An arginine on a strand of the target, flanked by a phenylalanine and a serine, was the most distinctive residue of the site, placing a positive charge beside a nonpolar surface. The target was a MaoC-like domain-containing protein from Actinomycetes, and the binder was a nanobody. All structures were modelled, and every gain, loss or retention of binding was computed rather than measured.

Target sequence: MQVGARLPERHITAVNAEHIKQVALVLRDSNPIHFDLEAVAKAGLGDREVNQGGSTMAYVLDLLTEWAGSRAALRTVSCSFRSNVFAGDDVVVGGEVTAITEDAAGALVECTVWAKTNGRRAIQGSATVAVPRRSAG

Starting nanobody: QVQLQESGGGLVQAGGSLRLSCAASERLDDDYLLGWYRQAPGKEREFVATIYGDGNANYADSVKGRFTISRDNAKNTVYLQMNSLKPEDTAVYYCAAANLFTSTAMQYWGQGTQVTVSS

Here is the predicted structure of the unmutated complex.
Amino acid sequence: MQVGARLPERHITAVNAEHIKQVALVLRDSNPIHFDLEAVAKAGLGDREVNQGGSTMAYVLDLLTEWAGSRAALRTVSCSFRSNVFAGDDVVVGGEVTAITEDAAGALVECTVWAKTNGRRAIQGSATVAVPRRSAG
Amino acid sequence: QVQLQESGGGLVQAGGSLRLSCAASERLDDDYLLGWYRQAPGKEREFVATIYGDGNANYADSVKGRFTISRDNAKNTVYLQMNSLKPEDTAVYYCAAANLFTSTAMQYWGQGTQVTVSS
């Protein structure tokens, strides 16, 4: 692993409108832009349900935890939310290594992370991940 | 708590131009969707224009080609340049902001500024 290395991409094919509605119910979020297309249009957000920002961030967290091998390896995450993700969007989640610090337990890796849809980065951020040293056994 | 204050409204003849400004009390950078909405007497408030942190702008069909939204994050200000104004544009114009992580609907609103377009 080296600075500039890309994290393996994750793909979300067609963000599921029913999942957006289910998340709204779980969070008790009464904001109608997650399920009411007329409300979405009136708000000037287009014609499809709006994904929750937390759900979009979860795509980034999933990438990081899978890459690092556990949630416990994820030390810091800081993200900017630059645009909405909508039902039906295809989202590509990725990252790039920006710094590596070795220690006895393995490497502490700093990276940029993103969630892209429609040629735009809906999320741009950074993370620090503890990557275990590959075992000789 | 974000406070928004509009300015630049007034009376203008049809075909004229106005530039609205909206100052924010706090930093509104990449995480905020910023926008302009308007409300004519007896009508519901309607979408005019929005702009994302990456500069992508969206417009209501009724204002496309005539209105331009822009943002200056260094000045915590969003603008609406209104050209070729029509009597139908007469309304109170509201500046609005939404944090894209915590809410995807506009959560902060200004007091509004009156725009009146005479025929």

Residues were numbered sequentially along each chain, without an antibody scheme. That arginine, R82, initially formed a salt bridge with binder D30 in CDR1. CDR2 reached target R82 to N84 and R120, CDR3 covered target F81 and its surroundings, and the framework met the target's K42 to G44 loop. Each candidate was made from the template, the best design up to that point.

## Candidate 1

Y52L, in CDR2, brought a large predicted loss. The tyrosine had rested against target R82, S83 and N84 and hydrogen-bonded to N84. Leucine offers neither ring nor hydroxyl, a plausible cause, although the candidate could not be placed reliably on the target.

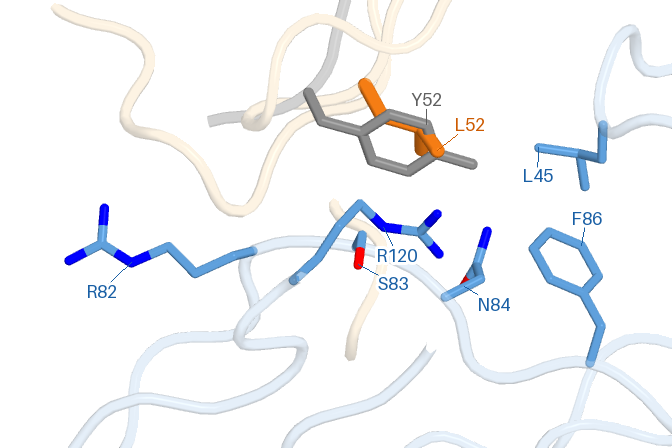
Y52L near target R82, S83 and N84, with the old side chain gray, the new one orange and target residues blue. Here and below, any dashes link polar atoms that lie close in one sampled model; the text counts only contacts that most of the models share.

## Candidate 2

A large predicted loss followed F101L in CDR3. The phenylalanine had lain against target G53, G54 and F81. Leucine may have fitted poorly in this version of the loop, but no dependable model showed how.

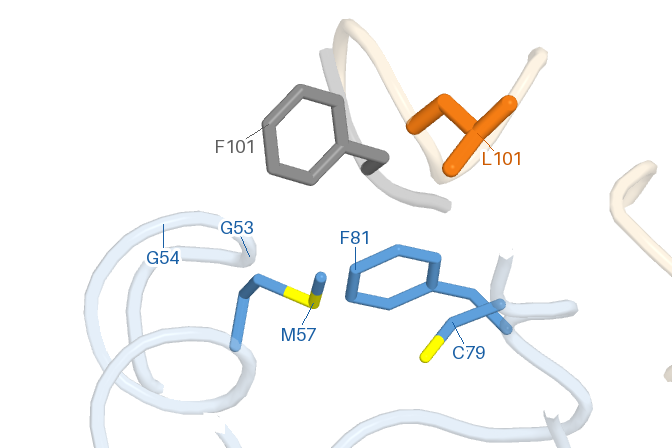
F101L beside target G53, G54 and F81.

## Candidate 3

N58R in CDR2, with S103Q and T104G in CDR3, gave a predicted gain and became the template. Whereas N58 had lacked a stable partner, the longer arginine reached target L45 and hydrogen-bonded to the G44 backbone. Binder Q103 only grazed target N31, as serine had, and glycine shed some marginal contacts. The arginine's reach may have helped, but its effect was not isolated.

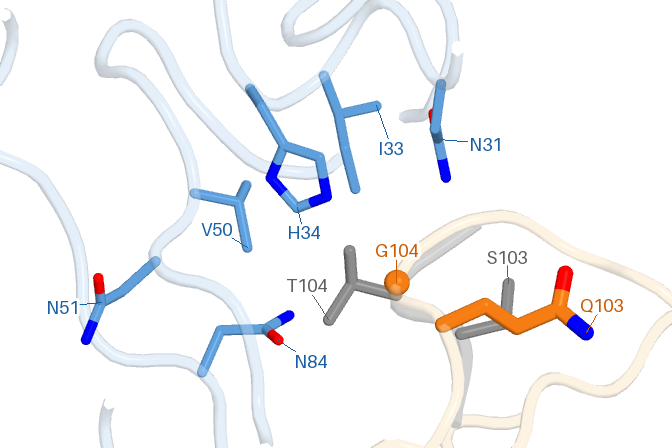
T104G and S103Q near target N31, I33 and H34.

## Candidate 4

Combining N56L, F101V and Q103K led to a predicted loss. Leucine preserved contact with target R120, but valine retained only target F81, giving up G53, G54 and M57, and lysine found no steady partner. The salt bridge from binder E44 to target K42 also disappeared, leaving several possible causes.

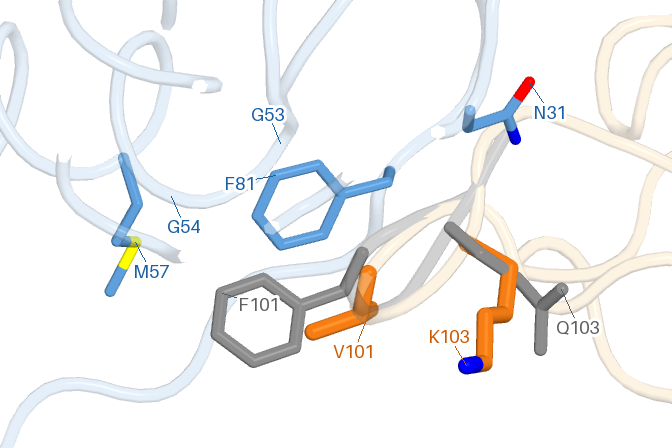
F101V and Q103K with target N31, G53, M57 and F81.

## Candidate 5

For L33Q in CDR1 with R58Q, the predicted loss was large. The leucine had only brushed target L45 and N84, while the arginine had engaged G44 and L45. Without a credible bound arrangement, the contacts could not explain the size of the loss.

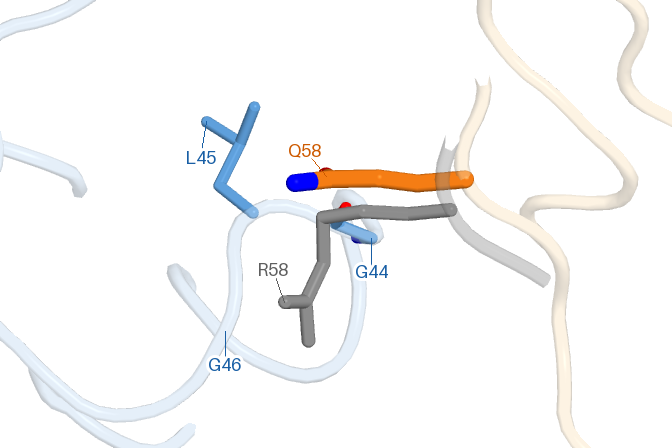
R58Q at target G44, L45 and G46.

## Candidate 6

L33I and L100F together produced a large predicted loss. Isoleucine stayed at the fringe of target L45, while phenylalanine kept leucine's contacts with target F81, R82 and S83 and added N84. The ring may have been too bulky, though the contacts themselves revealed no defect.

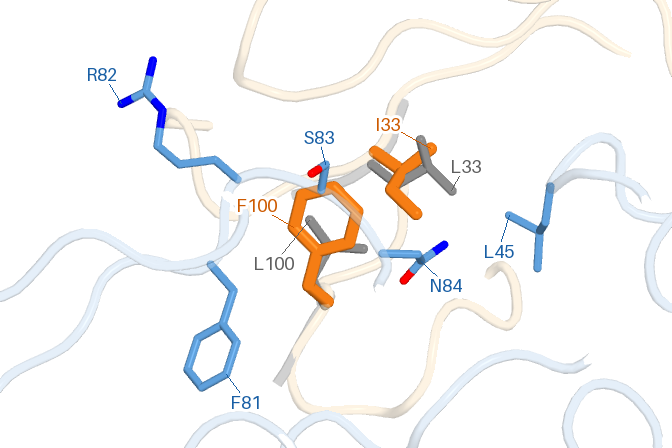
L100F and L33I beside target L45 and F81 to N84.

## Candidate 7

D31N, D54T and F101S resulted in a predicted loss. Asparagine kept a hydrogen bond to the target F81 backbone but lost the one to S80. Threonine exchanged the salt bridge with target R120 for contact with R82, and serine touched only target F81. Any of these could have contributed.

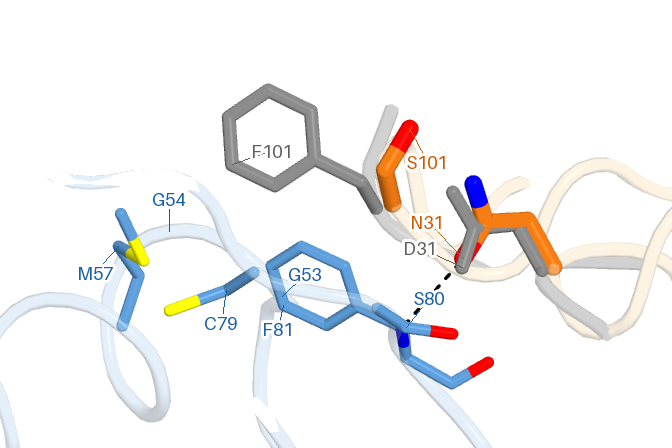
F101S and D31N near target G53, S80 and F81.

## Candidate 8

N56Q with R58D left predicted binding essentially unchanged, and the template was retained. Glutamine still lay against target R120, whereas aspartate lost arginine's hydrogen bond and packing, merely skimming target G44. Unless glutamine compensated, a positive charge at binder position 58 appeared dispensable.

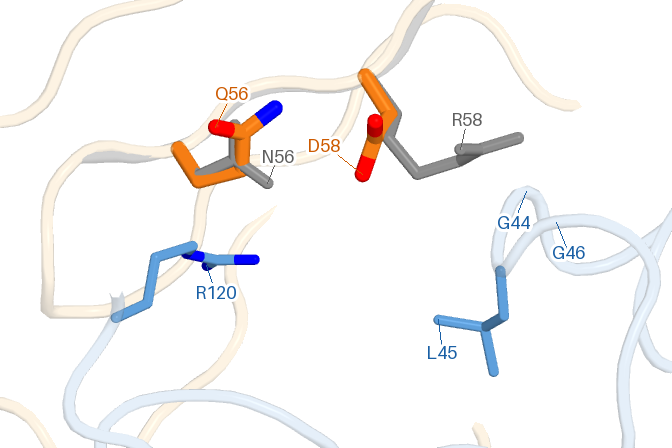
R58D and N56Q with target G44, L45 and R120.

## Candidate 9

A predicted loss accompanied D54Y, R58K and A105V. Lysine hydrogen-bonded to the target L45 backbone, and valine settled against target N31 and I33. Tyrosine met target R82 but forfeited the salt bridge to R120, which may have outweighed those new contacts.

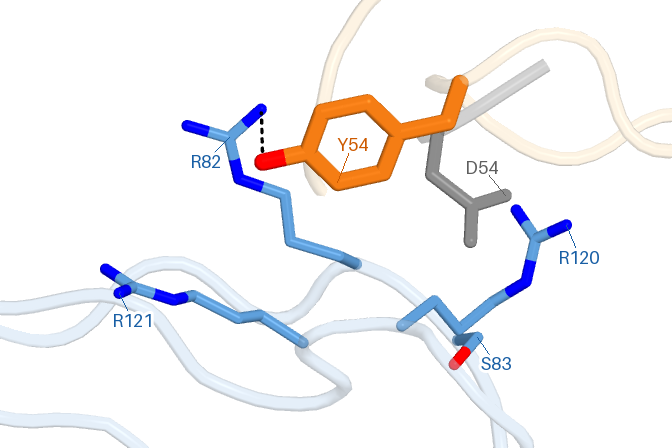
D54Y among target R82, S83 and R120.

## Candidate 10

Pairing D31F with Y52L gave a large predicted loss. The changes removed side chains that had hydrogen-bonded to target S80, N84 and the F81 backbone, and no reliable complex emerged. Since Y52L alone had fared similarly, little could be inferred about D31F.

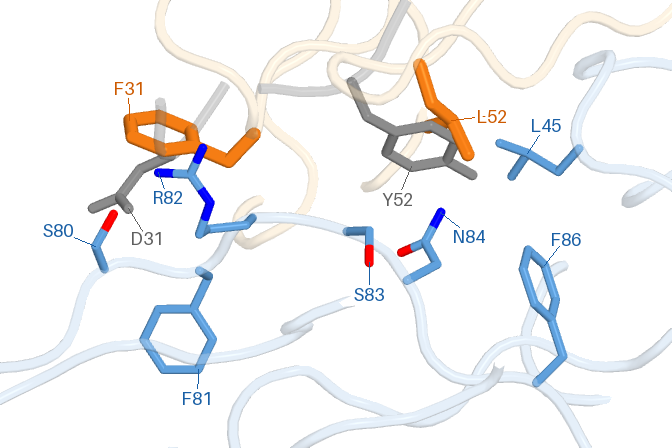
Y52L and D31F along target S80 to N84.

## Candidate 11

R58L, L100Q and G104W amounted to a predicted loss. Leucine stayed against target L45 without bonding to G44. Glutamine hydrogen-bonded to the target F81 backbone but left R82 and S83, while tryptophan reached target N31. New hydrogen bonds from binder Y52 and D54 apparently did not compensate.

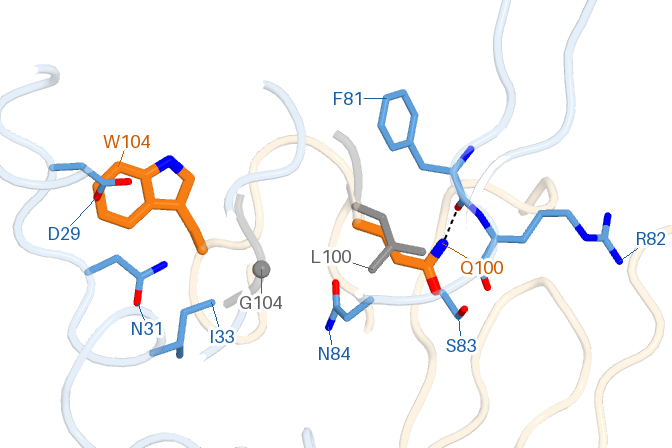
L100Q and G104W near target N31, F81 and R82.

## Candidate 12

With D54K, R58H and A105F came a large predicted loss. Lysine put a positive charge where aspartate had paired with target R120, suggesting repulsion. Histidine replaced the arginine at target G44, and phenylalanine added bulk near target N31 and I33, but the binder's placement was too uncertain to interpret.

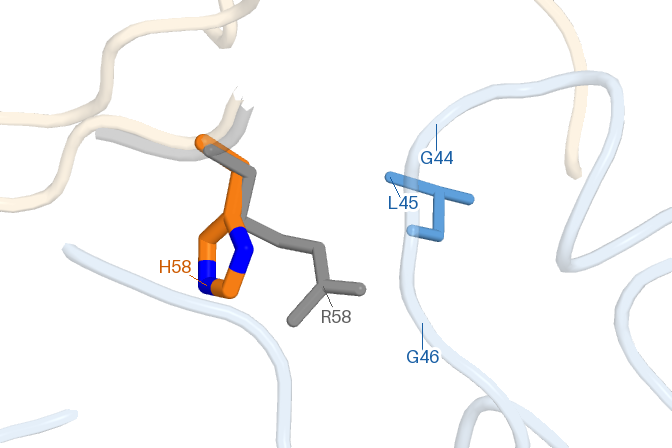
R58H by target G44, L45 and G46, with the candidate superimposed on the template's pose.

## Candidate 13

L100V and F101S yielded a predicted gain, and both were carried forward. Valine preserved contact with target F81, R82 and S83, while serine kept only F81. Binder Q103 gained hydrogen bonds to target N31 and the G53 backbone, although binder D31 lost its bond to target F81. The smaller pair may have let CDR3 settle differently. F101S had also appeared in candidate 7, so its value could not be read apart from its companions.

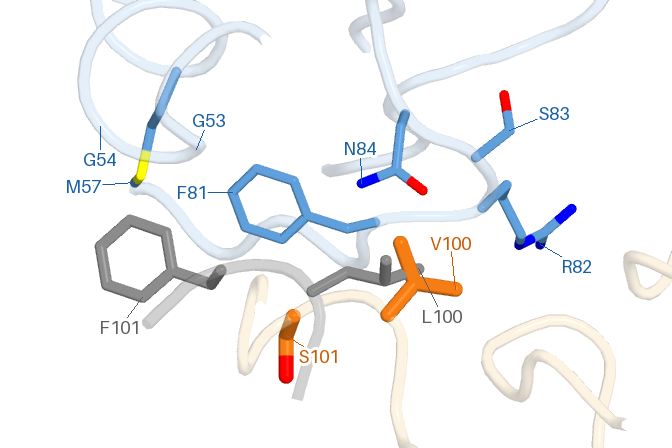
L100V and F101S beside target G53 and F81 to S83.

## Candidate 14

N56F alone delivered a predicted gain and entered the template. Like asparagine, phenylalanine lay against target R120, where an aromatic face could plausibly favor the flat, charged end of arginine. The gain came despite binder Q103 losing its hydrogen bond to target G53.

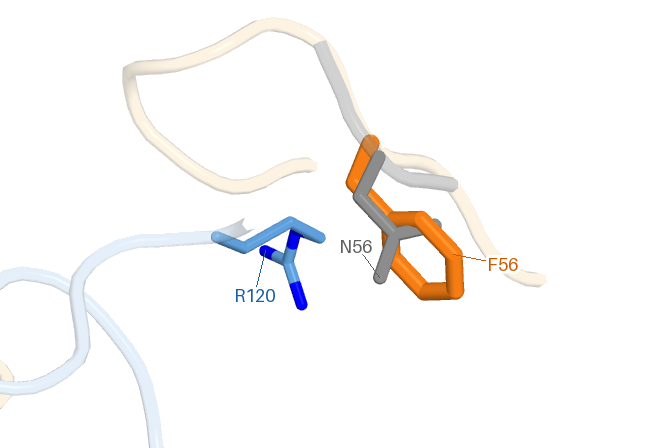
N56F beside target R120.

## Candidate 15

V100W and Q103L incurred a large predicted loss. Tryptophan held target F81 but lost R82 and S83, again suggesting a poor fit for a ring here. Leucine touched target Q52 and G53 but could not reproduce glutamine's hydrogen bond to target N84.

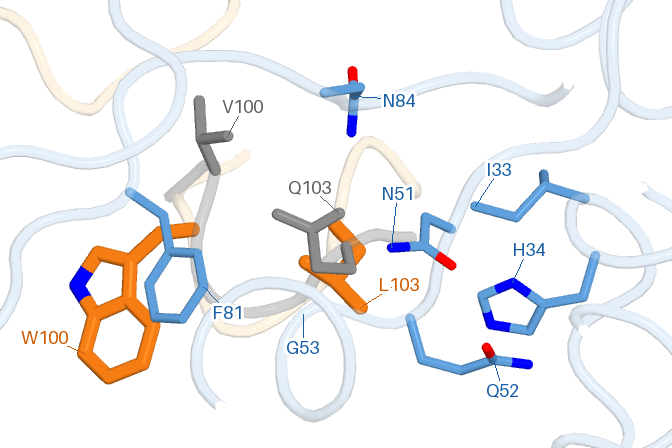
Q103L and V100W near target Q52, G53, F81 and N84.

## Candidate 16

On its own, D54Y caused a large predicted loss. Tyrosine contacted target R82, S83 and R120, even hydrogen-bonding to R120, but the salt bridge was gone. Binder F56 also left target R120, and binder V100 left target R82. Broader contact seemed a poor substitute for a compact negative charge.

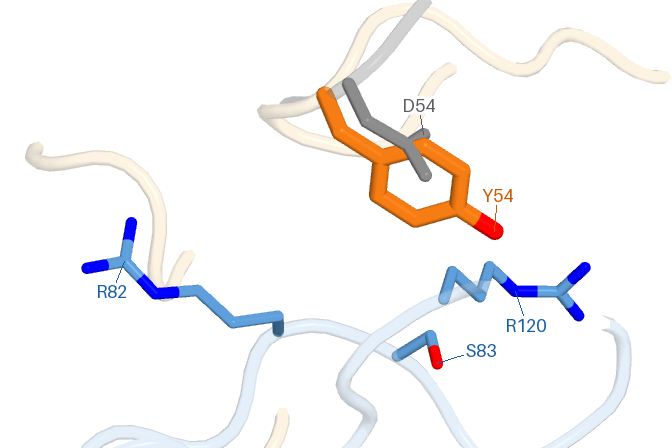
D54Y with target R82, S83 and R120.

## Candidate 17

D31Y, F56D and V100Q registered a large predicted loss. They removed a salt bridge to target R82, the ring against target R120 and the nonpolar side chain at target F81 to S83. No trustworthy complex was obtained, and the effects could not be separated.

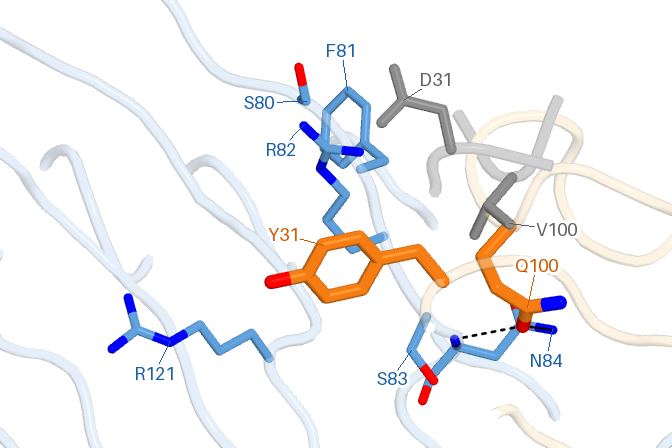
V100Q and D31Y along target S80 to N84.

## The resulting design and the target's preferences

Candidate 14 was the best overall, with a confidently modelled interface and a large predicted gain over the start. It carried N56F, N58R, L100V, F101S, S103Q and T104G.

Final nanobody: QVQLQESGGGLVQAGGSLRLSCAASERLDDDYLLGWYRQAPGKEREFVATIYGDGFARYADSVKGRFTISRDNAKNTVYLQMNSLKPEDTAVYYCAAANVSTQGAMQYWGQGTQVTVSS

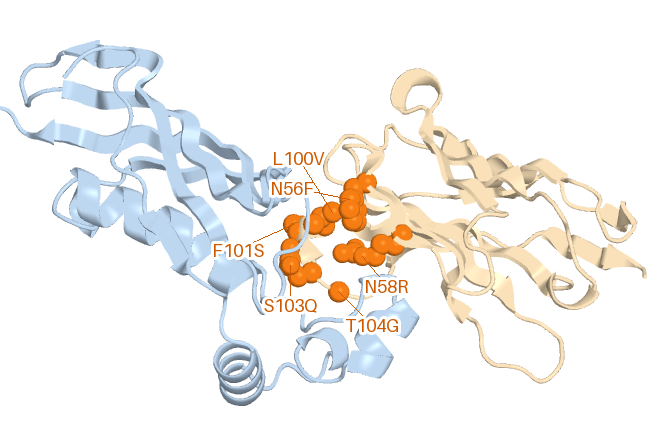
The final complex, with the target pale blue, the binder pale orange and side chains differing from the start as orange spheres.

The predictions favored a binder that met both target arginines with acids, D30 and D31 at R82 and D54 at R120, with the aromatic F56 also against R120. They favored tyrosine at binder position 52 against target S83 and N84. Single changes supported positions 52, 54 and 56 most directly. Binder D30 and the framework contacts Y37, E44 and F47 were never varied.

In CDR3, the preferred combination was a compact nonpolar V100 and a small S101 at target F81, with a polar Q103 bonding to target N84. Binder R58 ended against target L45, G46 and F86, though its charge seemed optional. The predictions disfavored leucine at binder position 52, F101L alone, and every candidate that removed the acid at 31 or 54 or put an aromatic ring or glutamine at 100, even when new contacts appeared.